# Substitutions in a minibinder against holo-[acyl-carrier-protein] synthase

The target, holo-[acyl-carrier-protein] synthase from Hyphomicrobiales: MTVLGHGIDLVDVEEIAALLKLSDDFLNRCFSNAERERLLEIVANAERIAARFAVKEAVLKALGRGFGNGFSFQDVEVFNHQSGAPFVVLHGRVRELSDSLGVSNWLVSLSHDGGKAIASVIAT

The starting minibinder, 68 residues long: MTQKEKRQFFSLAEYYYDKAEAALAEDVQQVIREFSEDVKEKFDSRKVARFNSAVIMILEAILERKNQ

The two are predicted to dock like this:
């Protein structure tokens, strides 16, 4: 197994809560329809949303990029297997970059506690 | 970000959100540019990049709604 990239991101839950309070557009713009449907099904709170946001950021960090300039938050979708284990589905320019670097798999871990959400991702 | 930086950034975001909501559709792009310039002037861009991008998407959503 070859590690091609690693990203980590730490997000204050209150920062995400502030964006959610500012506008429904945060959720609508940063999360795909499929993501939003799942978030509604699980009655997601700011902690769970922040953790998924952190995963998106961690993926871009692992690729040496940031969002903007064609890199959309919706191009990194975050879901859970039935086991509860998180995984990502990449689209658009994020997927193109990931493929061009030879990434075949993304290992995803996330947690939230004490008003923080953290994500770690490994590209292999 | 420090707690002070967080308060300053999200206060700025709220100000520009309200400004964009009140603006005519044709003026919203200028509001977005002004937000971006204020953020660049007042904050370390590395510290705020993720939230700057999120606020800009929110402001662009306002423009899209005004153009519908």
């Amino acid at each position: 197994m070859t590690v091609l990239g690693h990203g980590i991101d730490l997000v204050d839950v209150e920062e995400i809560a502030a964006l959610l309070k500012l506008s429904d557009d945060f959720l609508n713009r940063c999360f795909s329809n499929a993501e939003r449907e799942r978030l509604l099904e699980i009655v997601a709170n700011a902690e769970r949303i922040a953790a998924r946001f952190a995963v998106k950021e961690a993926v871009l960090k692992a690729l040496g990029r940031g969002f903007g300039n064609g890199f959309s938050f919706q191009d990194v979708e975050v879901f859970n297997h039935q086991s509860g284990a998180p995984f990502v589905v990449l689209h658009g320019r994020v997927r193109e970059l990931s493929d061009s670097l030879g990434v075949s798999n993304w290992l995803v871990s996330l947690s939230h506690d004490g008003g923080k959400a953290i994500a770690s991702v490994i590209a292999t | 970000m420090t707690q002070k930086e967080k308060r300053q950034f999200f206060s700025l975001a709220e100000y520009y959100y309200d400004k964009a909501e009140a603006a005519l559709a044709e003026d919203v792009q200028q509001v977005i540019r002004e937000f971006s310039e204020d953020v660049k002037e007042k904050f370390d861009s590395r510290k705020v990049a993720r939230f700057n991008s999120a606020v800009i998407m929110i402001l662009e959503a306002i423009l899209e709604r005004k153009n519908q």

The site on the target is mostly helical. Ala18, Leu19, Leu22 and Phe26 offer nonpolar surface, while Asp9, Asp12, Glu14, Glu15, Asp25, Arg29 and Glu57 supply charge. The binder meets it with helices 1 and 3.

All structures here are predicted, and every change in binding comes from a computational assessment of them, with nothing measured. Each step makes a substitution in the baseline, the best design so far, which at first is the starting sequence.

## Step 1: A61N

Binder Ala61, in helix 3, rests against target Asp25 and Arg29. What happens when it becomes a larger, polar asparagine?

Result: The variant is expected to be a weaker binder, and Ala61 stays. No reliable bound arrangement emerges, so the new contacts are unknown. The amide may be hard to accommodate where a methyl group sat.

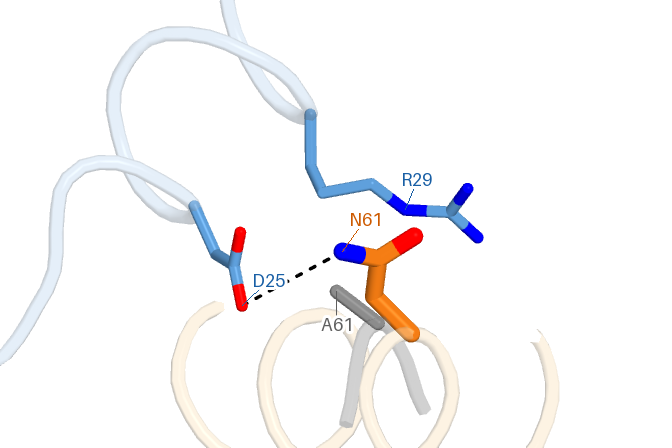
A61N beside target Asp25 and Arg29, with the old side chain in gray, the new one in orange and target residues in blue. Here and below, any dashes link polar atoms that lie close in one sampled model; some don't hold up in repeat predictions, and the text doesn't count them.

## Step 2: E64W

Further along helix 3, binder Glu64 forms a salt bridge with target Arg29. How does tryptophan compare?

Result: A weaker binder is expected, so the baseline stands. The complex cannot be placed with confidence, but tryptophan has no charge to pair with arginine, and losing that attraction is a plausible cost.

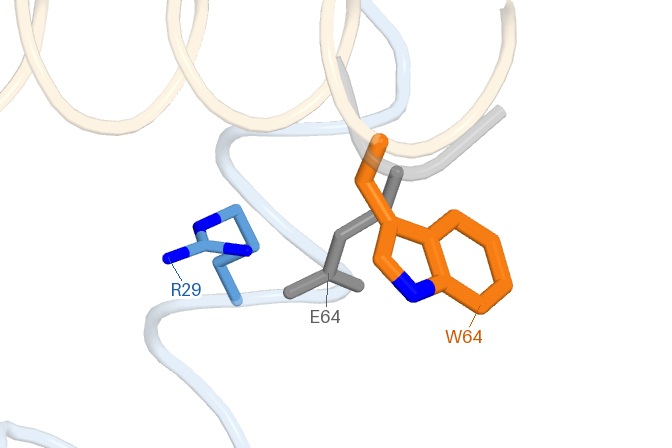
E64W shown with target Arg29.

## Step 3: E14R

The binder's Glu14, in helix 1, only grazes target Leu22. What does reversing its charge do?

Result: This design is expected to be a stronger binder and becomes the baseline. Arg14 lies against target Leu22 and donates a hydrogen bond to the backbone of target Lys21. The gain could come from these contacts or simply from removing a negative charge near a largely acidic site; this step cannot separate the two.

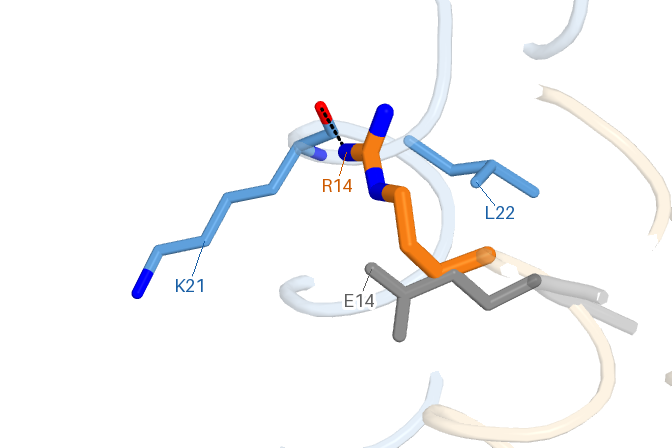
E14R beside target Lys21 and Leu22.

## Step 4: A61Y

Binder Ala61 meets target Asp25 and Arg29 with only a methyl side chain. How does a tyrosine fare there?

Result: It is expected to make a far weaker binder and is dropped. Tyr61 touches the same residues, but contacts shift elsewhere. Binder Tyr17 gains a hydrogen bond to target Ser23, binder Met57 trades target Cys30 for Arg29, and binder Ala54 loses target Leu19 and Phe26. The ring probably wedges helix 3 away from the nonpolar patch.

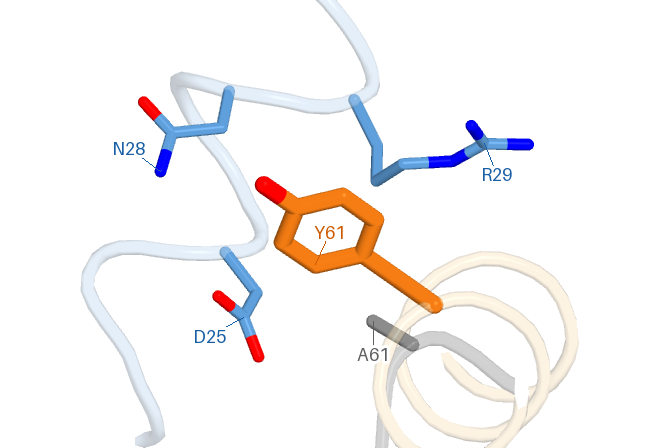
A61Y with target Asp25, Asn28 and Arg29.

## Step 5: R14H

Binder Arg14 contacts target Leu22 and hydrogen-bonds to the backbone of target Lys21. What follows from substituting histidine?

Result: The prediction is a weaker binder, and Arg14 remains. His14 keeps the Leu22 contact without the hydrogen bond. That loss need not be the cause, since a rigid, polar ring close to the helix may itself fit poorly.

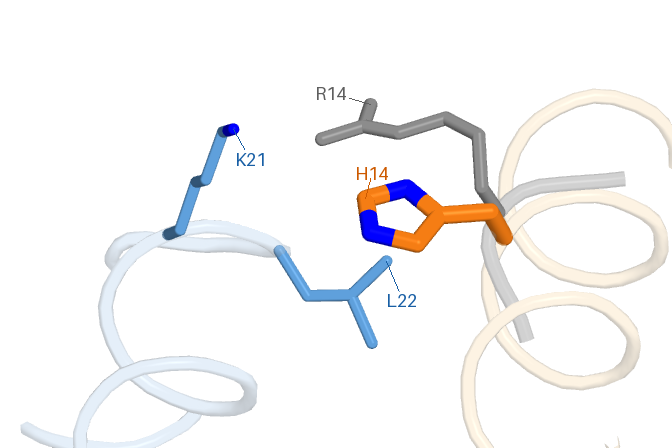
R14H next to target Lys21 and Leu22.

## Step 6: R14W

Binder Arg14, still touching target Lys21 and Leu22, now becomes tryptophan. What does a broad aromatic side chain do here?

Result: The variant is expected to be a much weaker binder and is set aside. Its bound position is too uncertain to read contacts from. Taken with histidine, the outcome suggests that rings suit this position badly, and the larger ring more so.

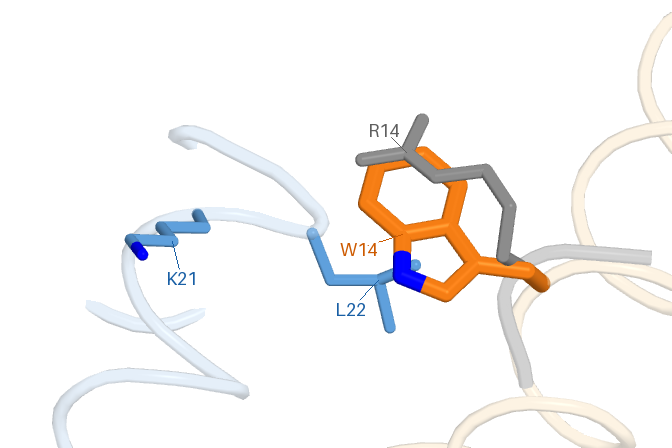
R14W next to target Lys21 and Leu22.

## Step 7: A61S

Serine adds just a hydroxyl to binder Ala61, which sits against target Asp25 and Arg29. Does the prediction move, and if so, which way?

Result: It moves toward a weaker binder, so alanine is kept. Ser61 retains both neighbors and adds a hydrogen bond to Arg29, while binder Ile58 loses touch with target Ser23. The new bond may not repay the cost of stripping water from the hydroxyl. Asparagine, tyrosine and serine together point to a preference for something small and nonpolar.

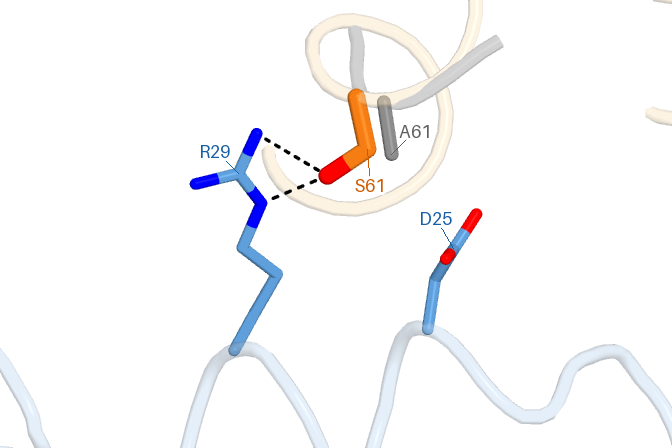
A61S with target Asp25 and Arg29.

## Step 8: F51V

Binder Phe51, in helix 3, leans on target Glu15 and Leu19. What is the effect of exchanging its ring for valine?

Result: A far stronger binder is expected, and the baseline now carries E14R + F51V. Val51 touches only Glu15. Next to it, binder Arg50 gains a salt bridge with target Glu57 and is no longer close to the like charge of target Lys61, while binder Met57 picks up contact with target Arg29. A reasonable inference is that the ring crowded the interface, and its removal lets helix 3 settle.

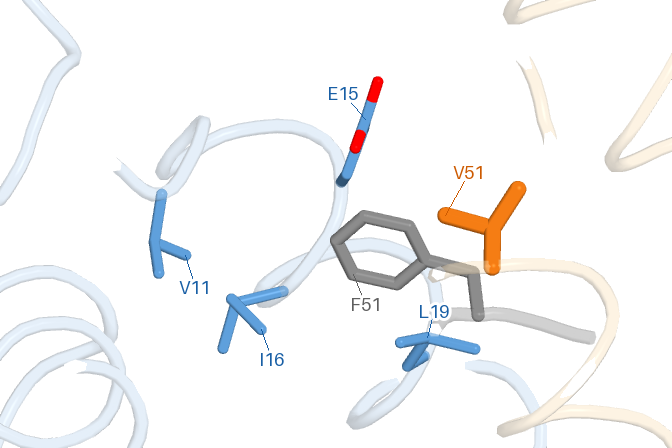
F51V among target Val11, Glu15, Ile16 and Leu19.

## Step 9: R14A

In the new baseline, binder Arg14 lies against target Leu22 and hydrogen-bonds to that residue's backbone. What if it is cut back to alanine?

Result: Predicted binding is about the same, and the baseline keeps Arg14. Ala14 scarcely reaches Leu22, so the arginine's contacts appear dispensable, at least alongside Val51. The gain in step 3 may therefore owe more to removing glutamate than to adding arginine.

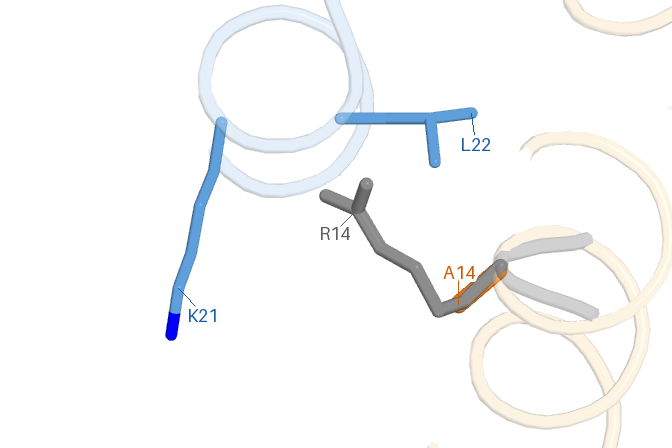
R14A beside target Lys21 and Leu22.

## Step 10: M57I

Binder Met57, in helix 3, nestles against target Phe26, Arg29 and Cys30. How does the shorter, branched isoleucine perform?

Result: The design is expected to bind about equally well, and Met57 stays. Ile57 touches target Arg29 and Phe73, and binder Ile58 gains contact with target Leu22. One set of nonpolar contacts seems to stand in for another.

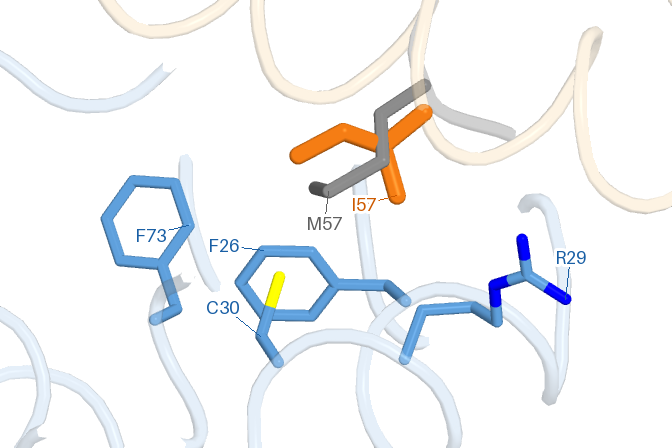
M57I among target Phe26, Arg29, Cys30 and Phe73.

## Step 11: E60P

Binder Glu60 lies in helix 3 and makes no lasting contact with the target. What comes of placing proline there?

Result: This variant is expected to be a far weaker binder and is not kept. No dependable model of the complex is obtained. Proline lacks the backbone hydrogen that helical bonding needs, so it likely distorts the helix that carries much of the interface.

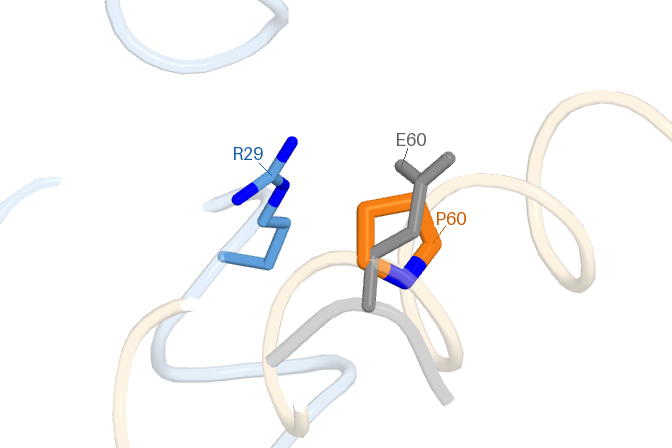
E60P shown with target Arg29.

## Step 12: F10L

Binder Phe10, in helix 1, spans target Glu15, Ala18 and Leu19. What happens when leucine replaces the ring?

Result: A much weaker binder is predicted, and Phe10 is retained. Leu10 reaches only Ala18. Elsewhere, binder Met1, Gln3 and Met57 lose contacts, and binder Lys6 and Arg50 end up near the like charges of target Lys116 and Lys61, respectively. The broad ring probably both covers this surface and helps set the binder's orientation.

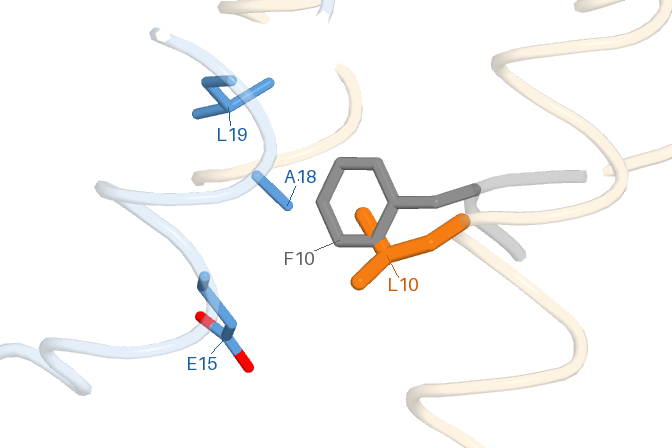
F10L with target Glu15, Ala18 and Leu19.

## Step 13: Q3V

Near the start of helix 1, binder Gln3 hydrogen-bonds to the target's Glu14. How does the design respond to valine?

Result: Little change in binding is expected, and the baseline holds. Val3 has no persistent partner on the target. The lost hydrogen bond is probably worth little because water competes for such bonds at the edge of an interface.

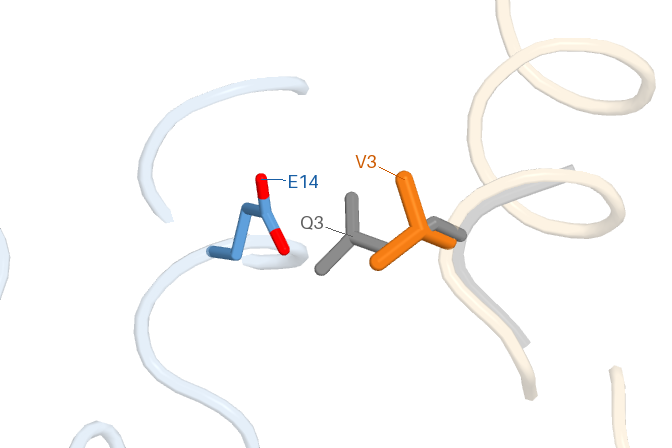
Q3V beside target Glu14.

## Step 14: E64D

Binder Glu64 pairs with target Arg29. What does shortening the acidic side chain by one methylene do?

Result: The two designs are expected to be comparable binders, so Glu64 remains. Asp64 preserves the salt bridge. Set beside the tryptophan in step 2, this suggests that charge matters more here than exact reach.

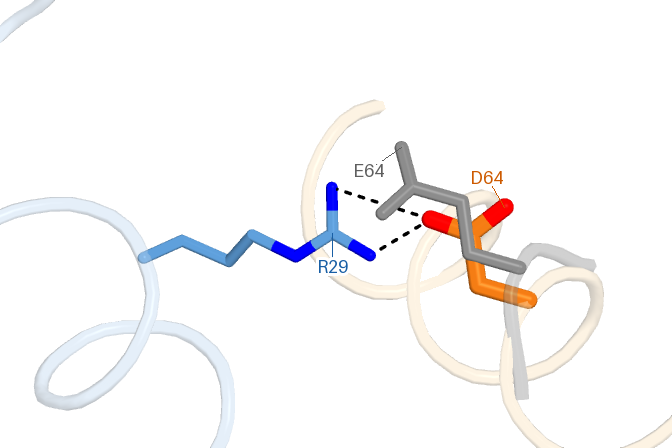
E64D shown with target Arg29.

## Step 15: A54V

Binder Ala54, in helix 3, sits on target Leu19 and Phe26. What is the effect of valine's extra nonpolar bulk?

Result: Expected binding is essentially unchanged, and Ala54 is kept. Val54 touches the same residues. Binder Arg14 gains a hydrogen bond to the backbone of target Lys21, but binder Arg50 comes near the positive charge of target Lys61. Small gains and costs may cancel.

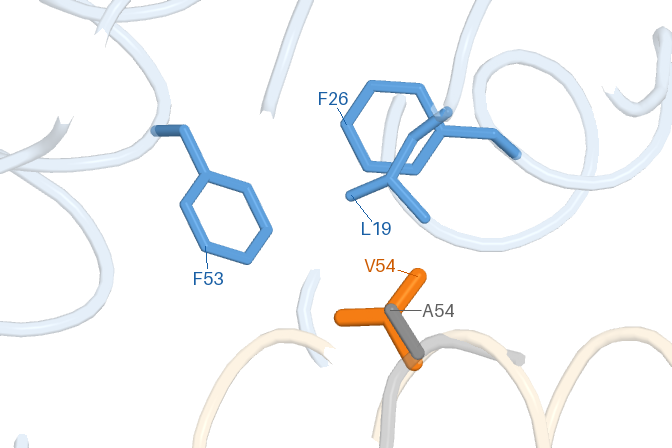
A54V with target Leu19, Phe26 and Phe53.

## Step 16: E26D

Binder Glu26 belongs to helix 2 and has no stable contact with the target. What does aspartate do in its place?

Result: The prediction stays about level, leaving the baseline as it is. Asp26 also makes no regular contact, and keeping the same charge away from the site presumably changes little for the target.

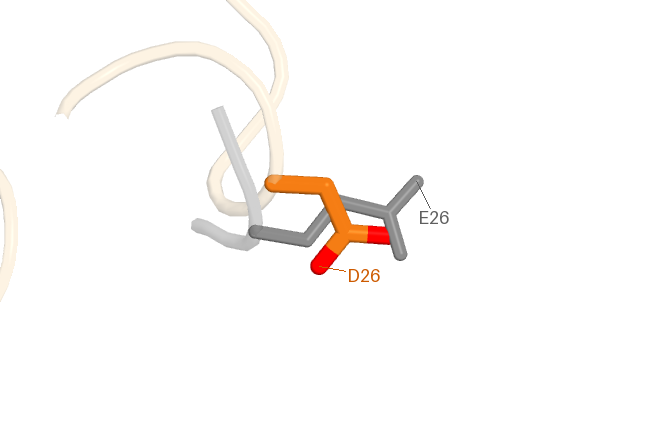
E26D on the binder, with no target residue near enough to draw.

## Step 17: K6H

Binder Lys6, in helix 1, forms salt bridges with target Asp12 and Glu14. How does a mostly neutral histidine compare?

Result: It is expected to give a similar binder, and Lys6 stays. His6 rests against target Glu14 and Glu15 without the salt bridges. Binder Gln3 also loses its hydrogen bond, and binder Phe10 its contact with Glu15. The contacts do not readily explain why these losses cost so little.

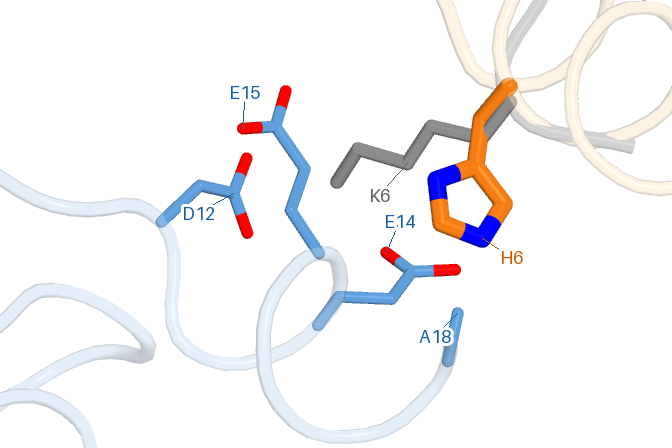
K6H among target Asp12, Glu14, Glu15 and Ala18.

## Step 18: Y17L

Binder Tyr17, in helix 1, lies over target Leu22 and Ser23. What happens when it becomes leucine?

Result: Neither a stronger nor a weaker binder is expected, so Tyr17 remains. Leu17 gives up Ser23 but keeps Leu22, which suggests that an aliphatic side chain covers this spot adequately.

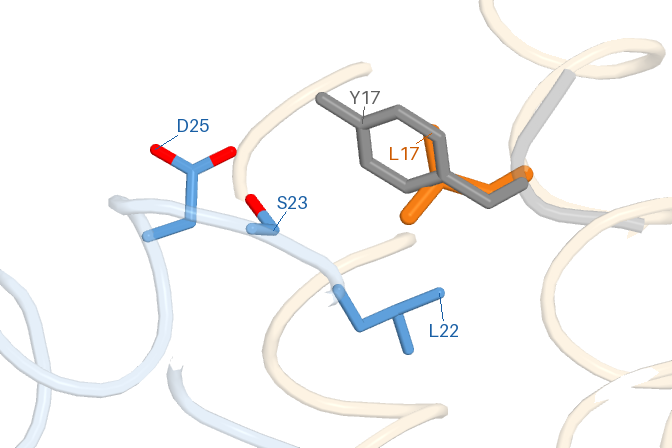
Y17L beside target Leu22, Ser23 and Asp25.

## The best design

The best design overall is E14R + F51V, which is expected to be a far stronger binder than the start and has a confidently predicted interface.

Its sequence: MTQKEKRQFFSLARYYYDKAEAALAEDVQQVIREFSEDVKEKFDSRKVARVNSAVIMILEAILERKNQ

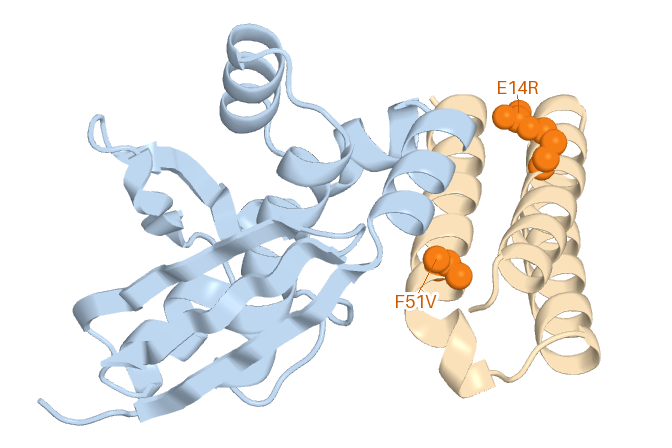
The whole final complex, with the target in pale blue, the binder in pale orange and the substituted side chains, Arg14 and Val51, as orange spheres.

## What this target wants from a binder

The predictions favor a closely fitted nonpolar center. Binder Phe10 covers target Glu15, Ala18 and Leu19, and leucine is a poor replacement. Binder Ala54, Met57 and Ile58 surround target Phe26, with valine tolerated at 54 and isoleucine at 57. Size has to be judged position by position: valine is much preferred to phenylalanine at binder position 51, and alanine beats every larger or more polar residue tried at 61.

Around that center, the favored design matches the target's charges. Binder Arg50 pairs with target Asp9 and Glu57, and binder Arg65 with target Asp25, though neither arginine is varied here. Either acidic residue at binder position 64 suits target Arg29. Binder position 14 does well with arginine or alanine, and positions 3, 6 and 17 each tolerate the alternative tried.

On the binder, the predictions argue against glutamate or a ring at 14, aromatic bulk at 51, 61 or 64, and proline within helix 3, even at a position with no lasting target contact.